# Nanobody design against the UPF0102 protein BT_2236

The binder, a nanobody, covers a mixed surface on the UPF0102 protein BT_2236 from Bacteroidales: the acidic end of a helix, neighbouring strands with hydrophobic side chains, and the adjoining loops. All structures and binding changes here come from computation, with nothing measured in the lab.

Target sequence: MAEHNELGKAGENAAVAYLEEHGYLIRHRNWRKGHFELDIVAAKENELVIVEVKTRSNTLFAQPEEAVDLPKIKRTVRAADAYMKLFQIDVPVRFDIITVIGENGNFRIDHIKEAFYPPLF

Starting nanobody: QVQLVESGGGLVQAGGSLRLSCAASGFTVIDYSMAWYRQAPGKEREWVAAISAGDGRTKYADSVKGRFTISRDNAKNTVYLQMNSLKPEDTAVYYCYVAVNGFYWGQGTQVTVSA

Computed backbone of the complex, before any changes:
């Protein structure tokens, strides 16, 4: 139990460090309001960037498209909408995925920009 | 109302130093991550440096690492950019930036580095 939390925390820390290294300003980590959850909320210039973090301990089964499905996309978009309304944000939103592979500080980062779009429904 | 006011720009010879200040009002600088950007004539605005909320971790664009230092003074509610070993390529308008409830930019301060 504690080991899963530690891998997840380490993966999130690596994703945050990667984003900060690439000019992203972190607004929130693990933002929650009611049923809404967002892993990382960042800003870069005039975009709000919502980042989902997927952490894996090895590369043998790393398949990025496995990480986000349509129900999860809908939940993330709803959470982002709630976030933007709460903070009165009126700029474009972008949805990214960061996959963190490894452990014990030996992380590889795969950053998929614009991994999905808000409602094409 | 959130406001950011930059100061400290000017004309300096290559190899010289300047310290930019960003005085903030309407929010507390320790509570939000803040950044410096710059824009040279005819170029896109580019990120320069950032300081994280709370613990004050700092990050820098590769072009300025080792020469520039971002810092803050919580008592003065001010963020600084210390620029050392200035090069003509550092000539730009420098902007302070924060994302609070909205996205806020200062009006910018001109830095000109002569050969």
């Amino acid at each position: 139990m504690a080991e899963h939390n530690e891998l997840g925390k380490a993966g999130e820390n690596a994703a945050v460090a990667y984003l900060e290294e690439h000019g992203y300003l972190i607004r929130h980590r693990n933002w929650r309001k009611g049923h809404f959850e967002l892993d990382i909320v960042a800003a870069k210039e005039n975009e709000l960037v919502i980042v989902e973090v997927k952490t894996r301990s090895n590369t043998l089964f790393a398949q990025p498209e496995e990480a986000v499905d349509l129900p999860k996309i809908k939940r993330t978009v709803r959470a982002a909408d709630a976030y933007m309304k709460l903070f009165q944000i009126d700029v474009p939103v972008r949805f990214d995925i960061i996959t963190v592979i490894g452990e014990n500080g030996n992380f590889r980062i795969d950053h998929i920009k614009e991994a999905f779009y808000p409602p094409l429904f | 109302q959130v406001q950011l006011v930059e100061s400290g720009g000017g004309l300096v010879q290559a190899g010289g130093s300047l310290r930019l200040s960003c005085a903030a009002s309407g929010f507390t600088v320790i509570d939000y991550s803040m950044a410096w950007y710059r824009q040279a004539p005819g170029k896109e605005r580019e990120w320069v440096a950032a300081i994280s909320a709370g613990d004050g971790r700092t990050k820098y664009a590769d072009s300025v690492k080792g020469r520039f230092t971002i810092s803050r003074d919580n008592a003065k509610n001010t963020v600084y950019l210390q620029m050392n070993s200035l090069k003509p390529e550092d000539t730009a308008v420098y902007y302070c930036y924060v994302a609070v409830n909205g996205f806020y930019w200062g009006q910018g301060t001109q830095v000109t580095v002569s050969a």

Positions are numbered sequentially along each chain, without an antibody numbering scheme. In the starting model, binder R57, K59 and K65 form salt bridges with the target's helix glutamates, E20 and E21. Binder Y37, Y97 and W105 gather around target E45, and binder V100 and F103 meet the strands. Each candidate carries mutations made in the incumbent, the best design so far, and is compared with it.

## 1. Positions 52 and 99

The outcome of S to A at position 52 with A to K at position 99 is a predicted loss of binding. In the incumbent, binder S52 in CDR2 only grazes target E20, and A99 in CDR3 brushes target L25, R27 and A43. The candidate has no reliable docked structure. A lysine could be unwelcome beside hydrophobic residues and an arginine, but the loss cannot be assigned to either mutation.

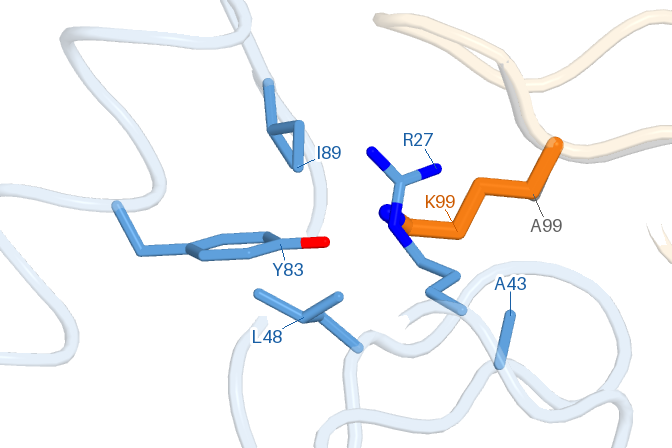
A to K at position 99, overlaid on the incumbent's pose near target R27, A43 and L48, with the old side chain gray, the new one orange and target residues blue. Each close-up shows one of several predicted models, with close polar atoms joined by dashes; the description keeps to bonds found in a majority of the models.

## 2. Positions 33 and 59

For S to W at position 33 with K to Q at position 59, predicted binding deteriorates. Binder S33 in CDR1 rests against target L25, while K59 in CDR2 lies along target E20 and E21 and forms a salt bridge with E21. The model cannot place the candidate with confidence. Crowding by tryptophan and loss of the lysine's charge are both plausible causes.

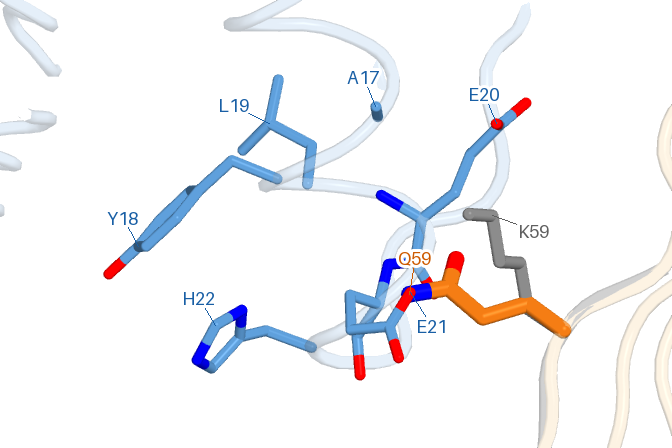
K to Q at position 59, overlaid on the incumbent's pose near target E20 and E21.

## 3. Position 52

With S to G at position 52, the candidate is expected to be a looser binder than the incumbent. Its placement is uncertain, and the serine's faint contact with target E20 does little to explain why. Glycine may leave CDR2 too flexible.

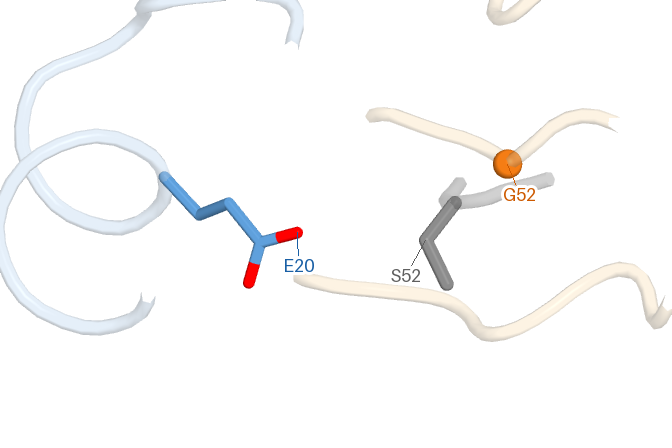
S to G at position 52, with target E20.

## 4. Position 52

The candidate with S to R at position 52 is judged worse in predicted binding. Arginine could in principle pair with target E20, which the serine just reaches, but no dependable pose emerges. Its bulk or charge may be hard to accommodate, since binder R57 already engages that glutamate.

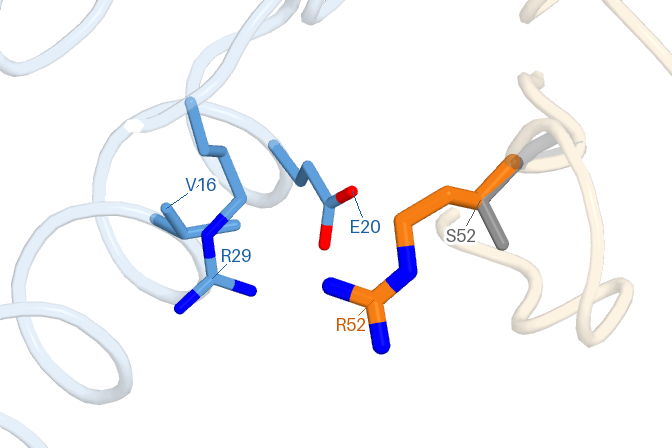
S to R at position 52, overlaid on the incumbent's pose near target V16, E20 and R29.

## 5. Position 52

As for S to N at position 52, the modelled binder ends up binding about as well as before. Asparagine, like serine, only skims target E20. A small, neutral polar group seems tolerated without adding anything, so the starting design remains the incumbent.

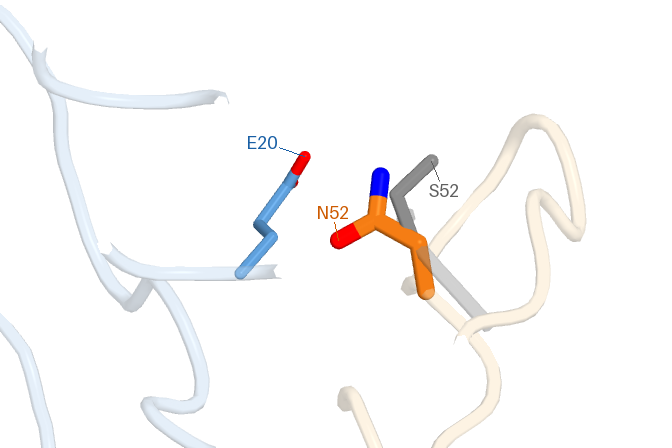
S to N at position 52, with target E20.

## 6. Position 103

F to Y at position 103 is a predicted loss for binding. Binder F103 in CDR3 nestles among target A43, N46, E47, L48 and V91, whereas the tyrosine candidate finds no convincing fit. The added hydroxyl may lack room or a hydrogen-bond partner in this partly hydrophobic spot.

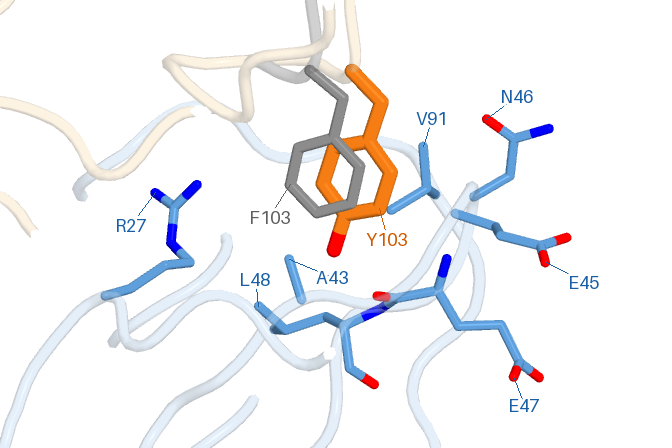
F to Y at position 103, with target A43, N46, E47, L48 and V91.

## 7. Position 35

The outcome of A to R at position 35 is a drop in computed binding. Binder A35 in CDR1 sits at the edge of contact with target L25. The candidate's docking is unresolved, but a long, charged side chain is probably a poor match for the space beside that leucine.

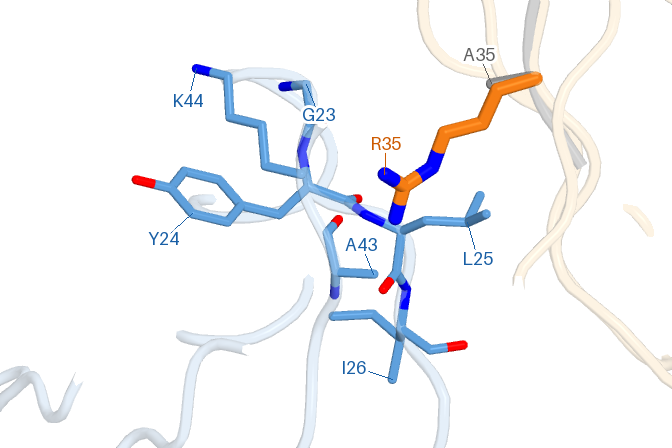
A to R at position 35, overlaid on the incumbent's pose near target Y24, L25 and I26.

## 8. Position 34

With M to Y at position 34, predicted binding weakens. Binder M34 has only marginal contact with target L25, and the candidate yields no trustworthy complex, so contacts explain little. This CDR1 residue usually faces the nanobody's core, where tyrosine could disturb the loop's support.

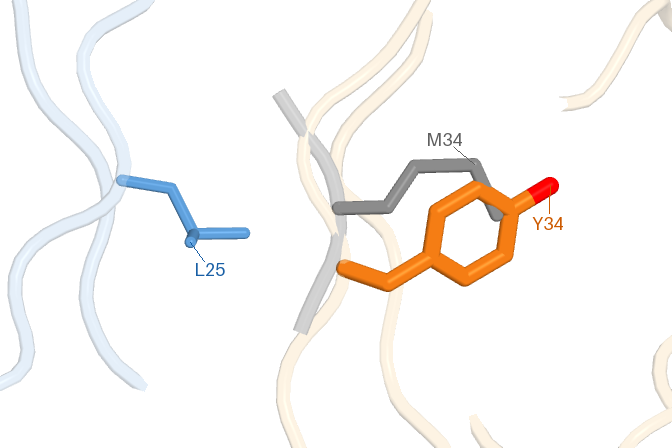
M to Y at position 34, with target L25.

## 9. Position 52

S to Q at position 52 gives a candidate predicted to bind far more tightly than the incumbent. Where serine hardly reaches target E20, glutamine lies against it and hydrogen-bonds to the backbone of target I26. Glutamine is one methylene longer than asparagine, which apparently brings its neutral amide within range of the strand without arginine's bulk or charge. This candidate becomes the incumbent.

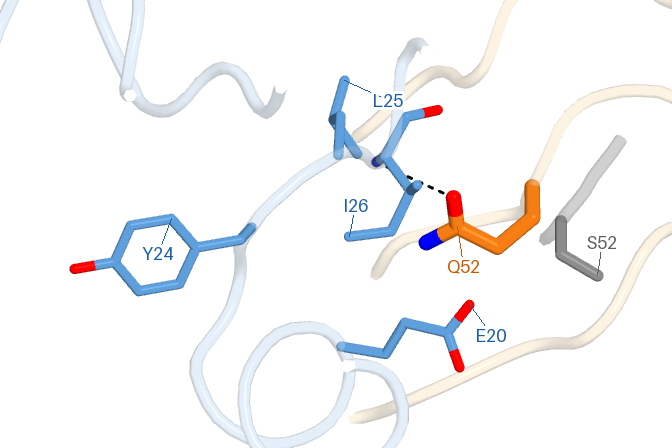
S to Q at position 52, with target E20, Y24, L25 and I26.

## 10. Positions 33 and 52

The candidate with S to N at position 33 and Q to S at position 52 is judged far worse in modelled binding, and its pose is unreliable. Restoring serine removes the glutamine that bonds to the backbone of target I26, which probably costs a good deal. Asparagine also replaces binder S33 against target L25, and its share of the loss is unknown.

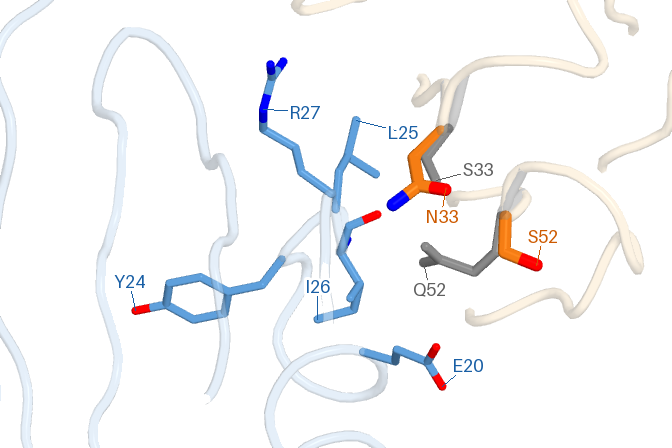
S to N at position 33 and Q to S at position 52, overlaid on the incumbent's pose near target E20, L25 and I26.

## 11. Position 97

As for Y to K at position 97, the binder ends up with much weaker predicted binding. Binder Y97 in CDR3 spans target L25 and E45 and hydrogen-bonds to the E45 backbone. The lysine candidate does not settle into a credible position. Despite the nearby glutamate, this site seems to need a broad ring more than a positive charge.

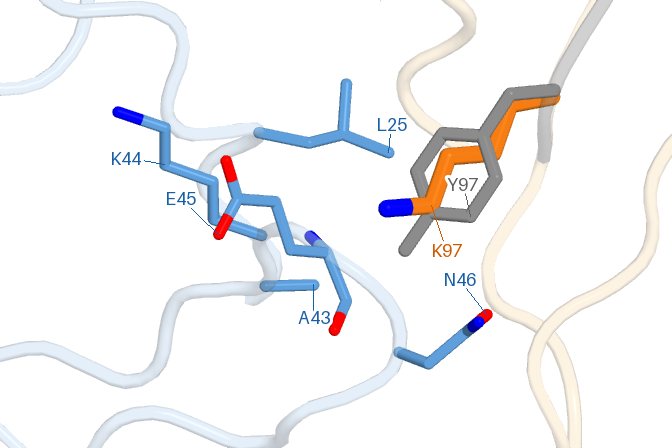
Y to K at position 97, with target L25, K44 and E45.

## 12. Positions 59 and 97

K to R at position 59 with Y to F at position 97 is a predicted gain for binding. Binder R59 forms salt bridges with both target E20 and E21, where lysine pairs only with E21, plausibly because its guanidinium group is wider. Binder F97 gives up the hydrogen bond to the backbone of target E45 but keeps its ring against L25 and E45, so the hydroxyl looks dispensable. Neither mutation is tested alone, and both enter the incumbent.

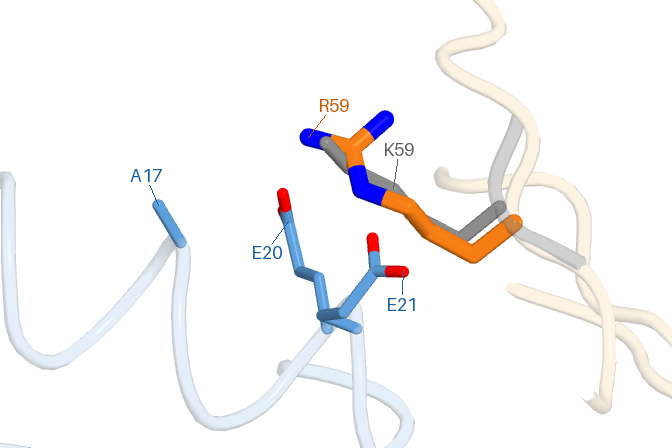
K to R at position 59, with target A17, E20 and E21.

## 13. Positions 101 and 103

The outcome of N to L at position 101 with F to I at position 103 is a large loss of predicted binding. In CDR3, binder N101 glances off target F87, Q88 and I89, while F103 contacts target A43, E45 to L48, and V91. The candidate's orientation is left in doubt. Branched isoleucine may fail to replace the flat ring, though the leucine could also contribute.

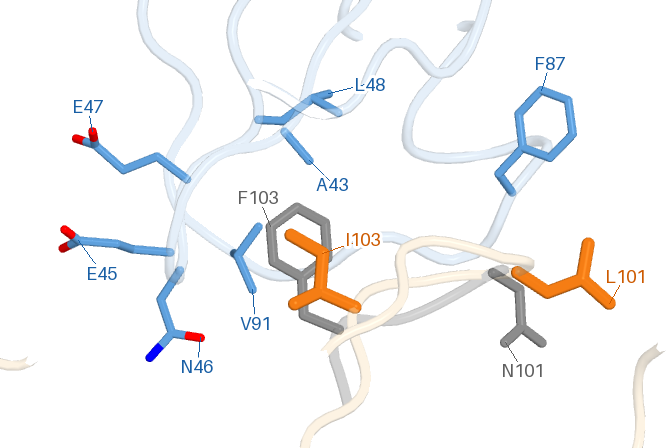
N to L at position 101 and F to I at position 103, with target A43, L48, F87 and V91.

## 14. Position 52

For Q to D at position 52, computed binding deteriorates sharply. In this incumbent, binder Q52 rests on target E20 and hydrogen-bonds to the backbone of Y24 and I26. No clear binding mode is found with aspartate. It is shorter, cannot donate hydrogen bonds when charged, and is likely repelled by target E20.

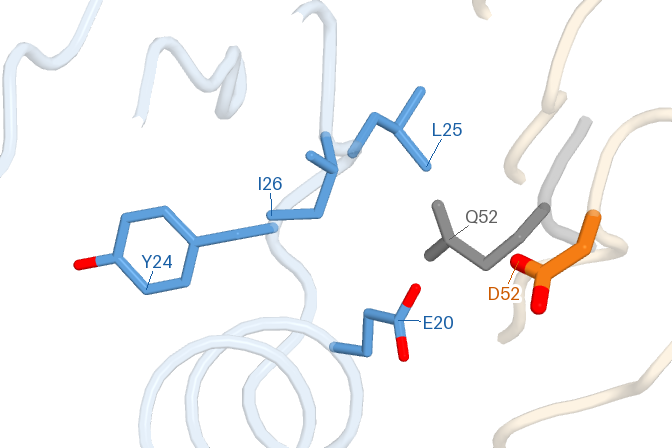
Q to D at position 52, with target E20, Y24 and I26.

## 15. Position 99

With A to F at position 99, the candidate is expected to be a much tighter binder than the incumbent. Alanine offers a backbone hydrogen bond to target R27, whereas phenylalanine settles among target R27, A43, L48, I89 and V91. The ring appears to fill a largely hydrophobic patch that a methyl group cannot cover.

Its neighbours adjust: binder F97 gains contact with target K44, binder F103 loses target A43 and L48, and binder W105 loses its hydrogen bond to target N46. This candidate becomes the incumbent.

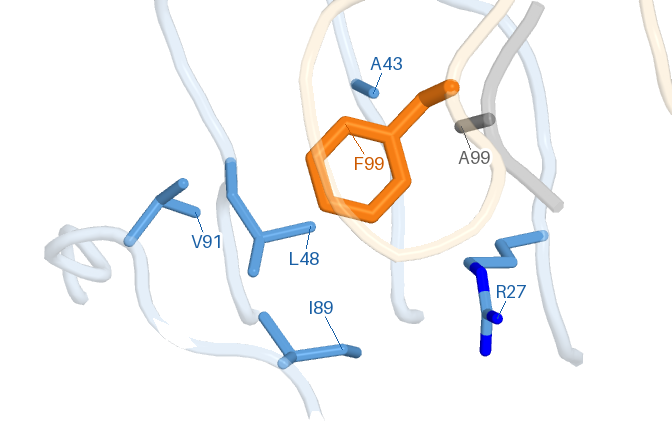
A to F at position 99, with target R27, A43, L48, I89 and V91.

## 16. Position 100

The candidate with V to Y at position 100 is judged about equivalent in predicted binding. Both residues hydrogen-bond to target R27 through their own backbone, and the ring adds no contact. The side chain seems to matter little at this CDR3 position, and the incumbent keeps valine.

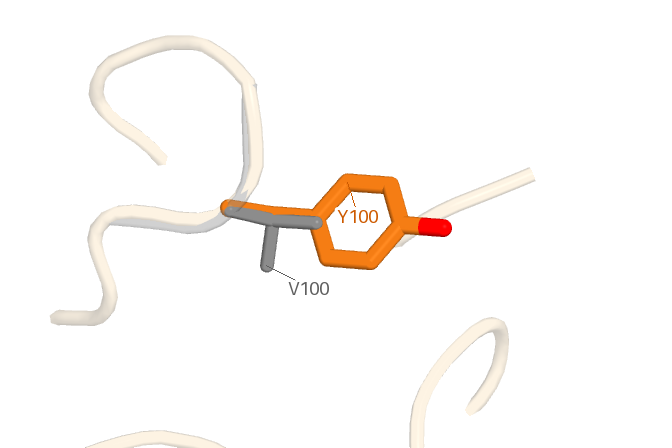
V to Y at position 100, with no target residue close enough to be drawn.

## 17. Positions 33 and 99

As for S to Y at position 33 with F to W at position 99, the modelled binder ends up binding far worse, with no secure placement. In the incumbent, binder S33 touches target L25 and hydrogen-bonds to the I26 backbone, and F99 occupies the hydrophobic patch. Both replacements are larger, so overcrowding at either site could be responsible.

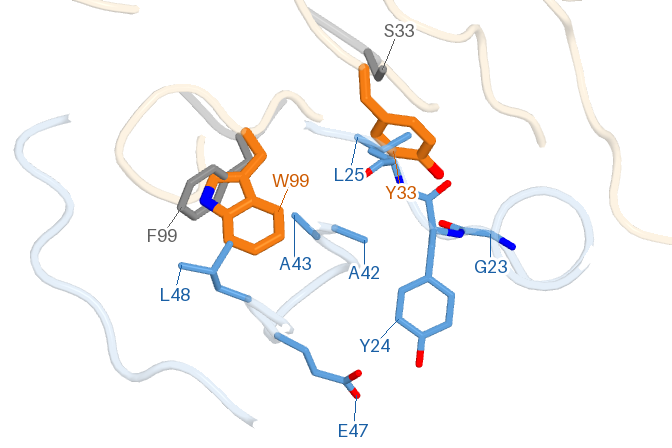
S to Y at position 33 and F to W at position 99, overlaid on the incumbent's pose near target L25, A43 and L48.

## 18. Position 57

R to T at position 57 is roughly neutral for predicted binding. The CDR2 arginine's salt bridge with target E20 gives way to a glancing contact from threonine. That bridge may be redundant while binder Q52 and R59 engage the same glutamate. The incumbent retains R57.

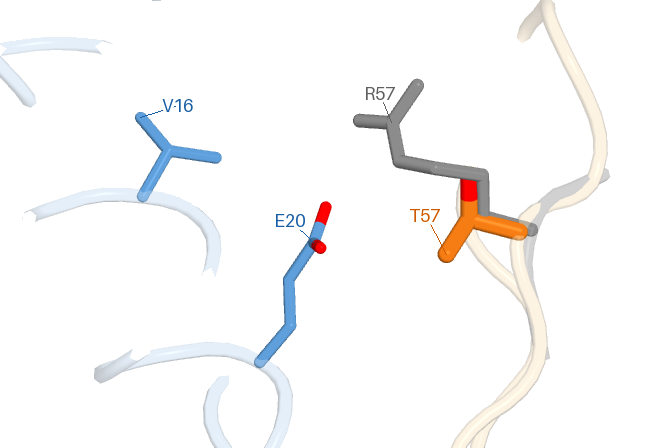
R to T at position 57, with target V16 and E20.

## 19. Positions 97 and 103

The outcome of F to Q at position 97 with F to R at position 103 is a steep fall in predicted binding. Binder Q97 keeps target L25 but loses K44 and E45. Binder R103 retains only target N46, adding a backbone hydrogen bond there but leaving E45, E47 and V91.

Elsewhere, binder Y37 loses target E45, binder A35 loses target L25, and binder R57 comes near the like-charged target R29. Binder F99 gains a backbone hydrogen bond to target R27 and contact with E47, evidently too little to compensate. Removing both rings seems to loosen the hold on the E45 loop, though their separate effects are unknown.

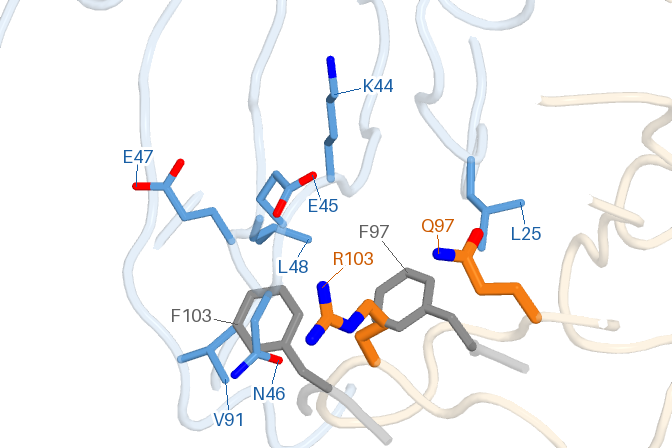
F to Q at position 97 and F to R at position 103, with target L25, E45, N46 and V91.

## The resulting design and what the target favors

The best design is candidate 15, which has a confidently modelled interface and is predicted to bind far better than the start. It carries S to Q at position 52, K to R at position 59, Y to F at position 97 and A to F at position 99.

Final nanobody: QVQLVESGGGLVQAGGSLRLSCAASGFTVIDYSMAWYRQAPGKEREWVAAIQAGDGRTRYADSVKGRFTISRDNAKNTVYLQMNSLKPEDTAVYYCFVFVNGFYWGQGTQVTVSA

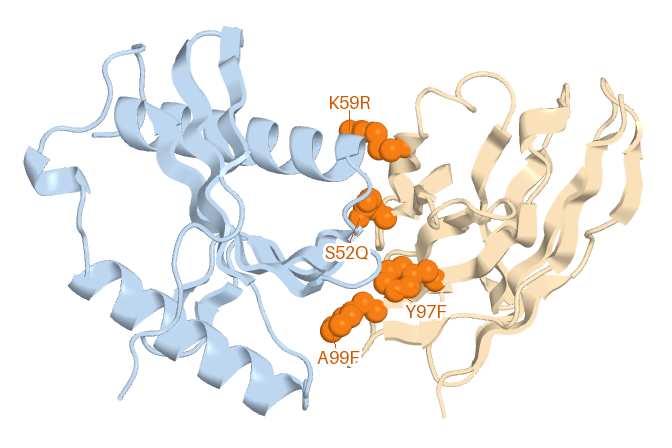
The whole final complex, with the target pale blue, the binder pale orange and the side chains that differ from the start as orange spheres.

At the target's helix end, the predictions favor glutamine at binder position 52, a neutral amide long enough to reach the backbone of target Y24 and I26. They also support positive charge facing target E20 and E21, supplied by binder R59 and K65, although arginine's advantage at 59 is not isolated. Binder positions 57 and 100 tolerate the replacements tried.

Across the strands and loops, the predictions favor aromatic rings: phenylalanine at binder position 99 for the patch around target A43, L48, I89 and V91, a ring at 97 between target L25 and E45, and phenylalanine at 103 beside target N46 and V91. Binder Y37 and W105 complete the modelled hold on target E45.

The predictions argue against glycine or a charged residue at binder position 52, lysine at 97, and tyrosine at 34 or 103. Beside target L25, they favor keeping binder A35 small, and probably S33 too, though 33 is only changed alongside other mutations.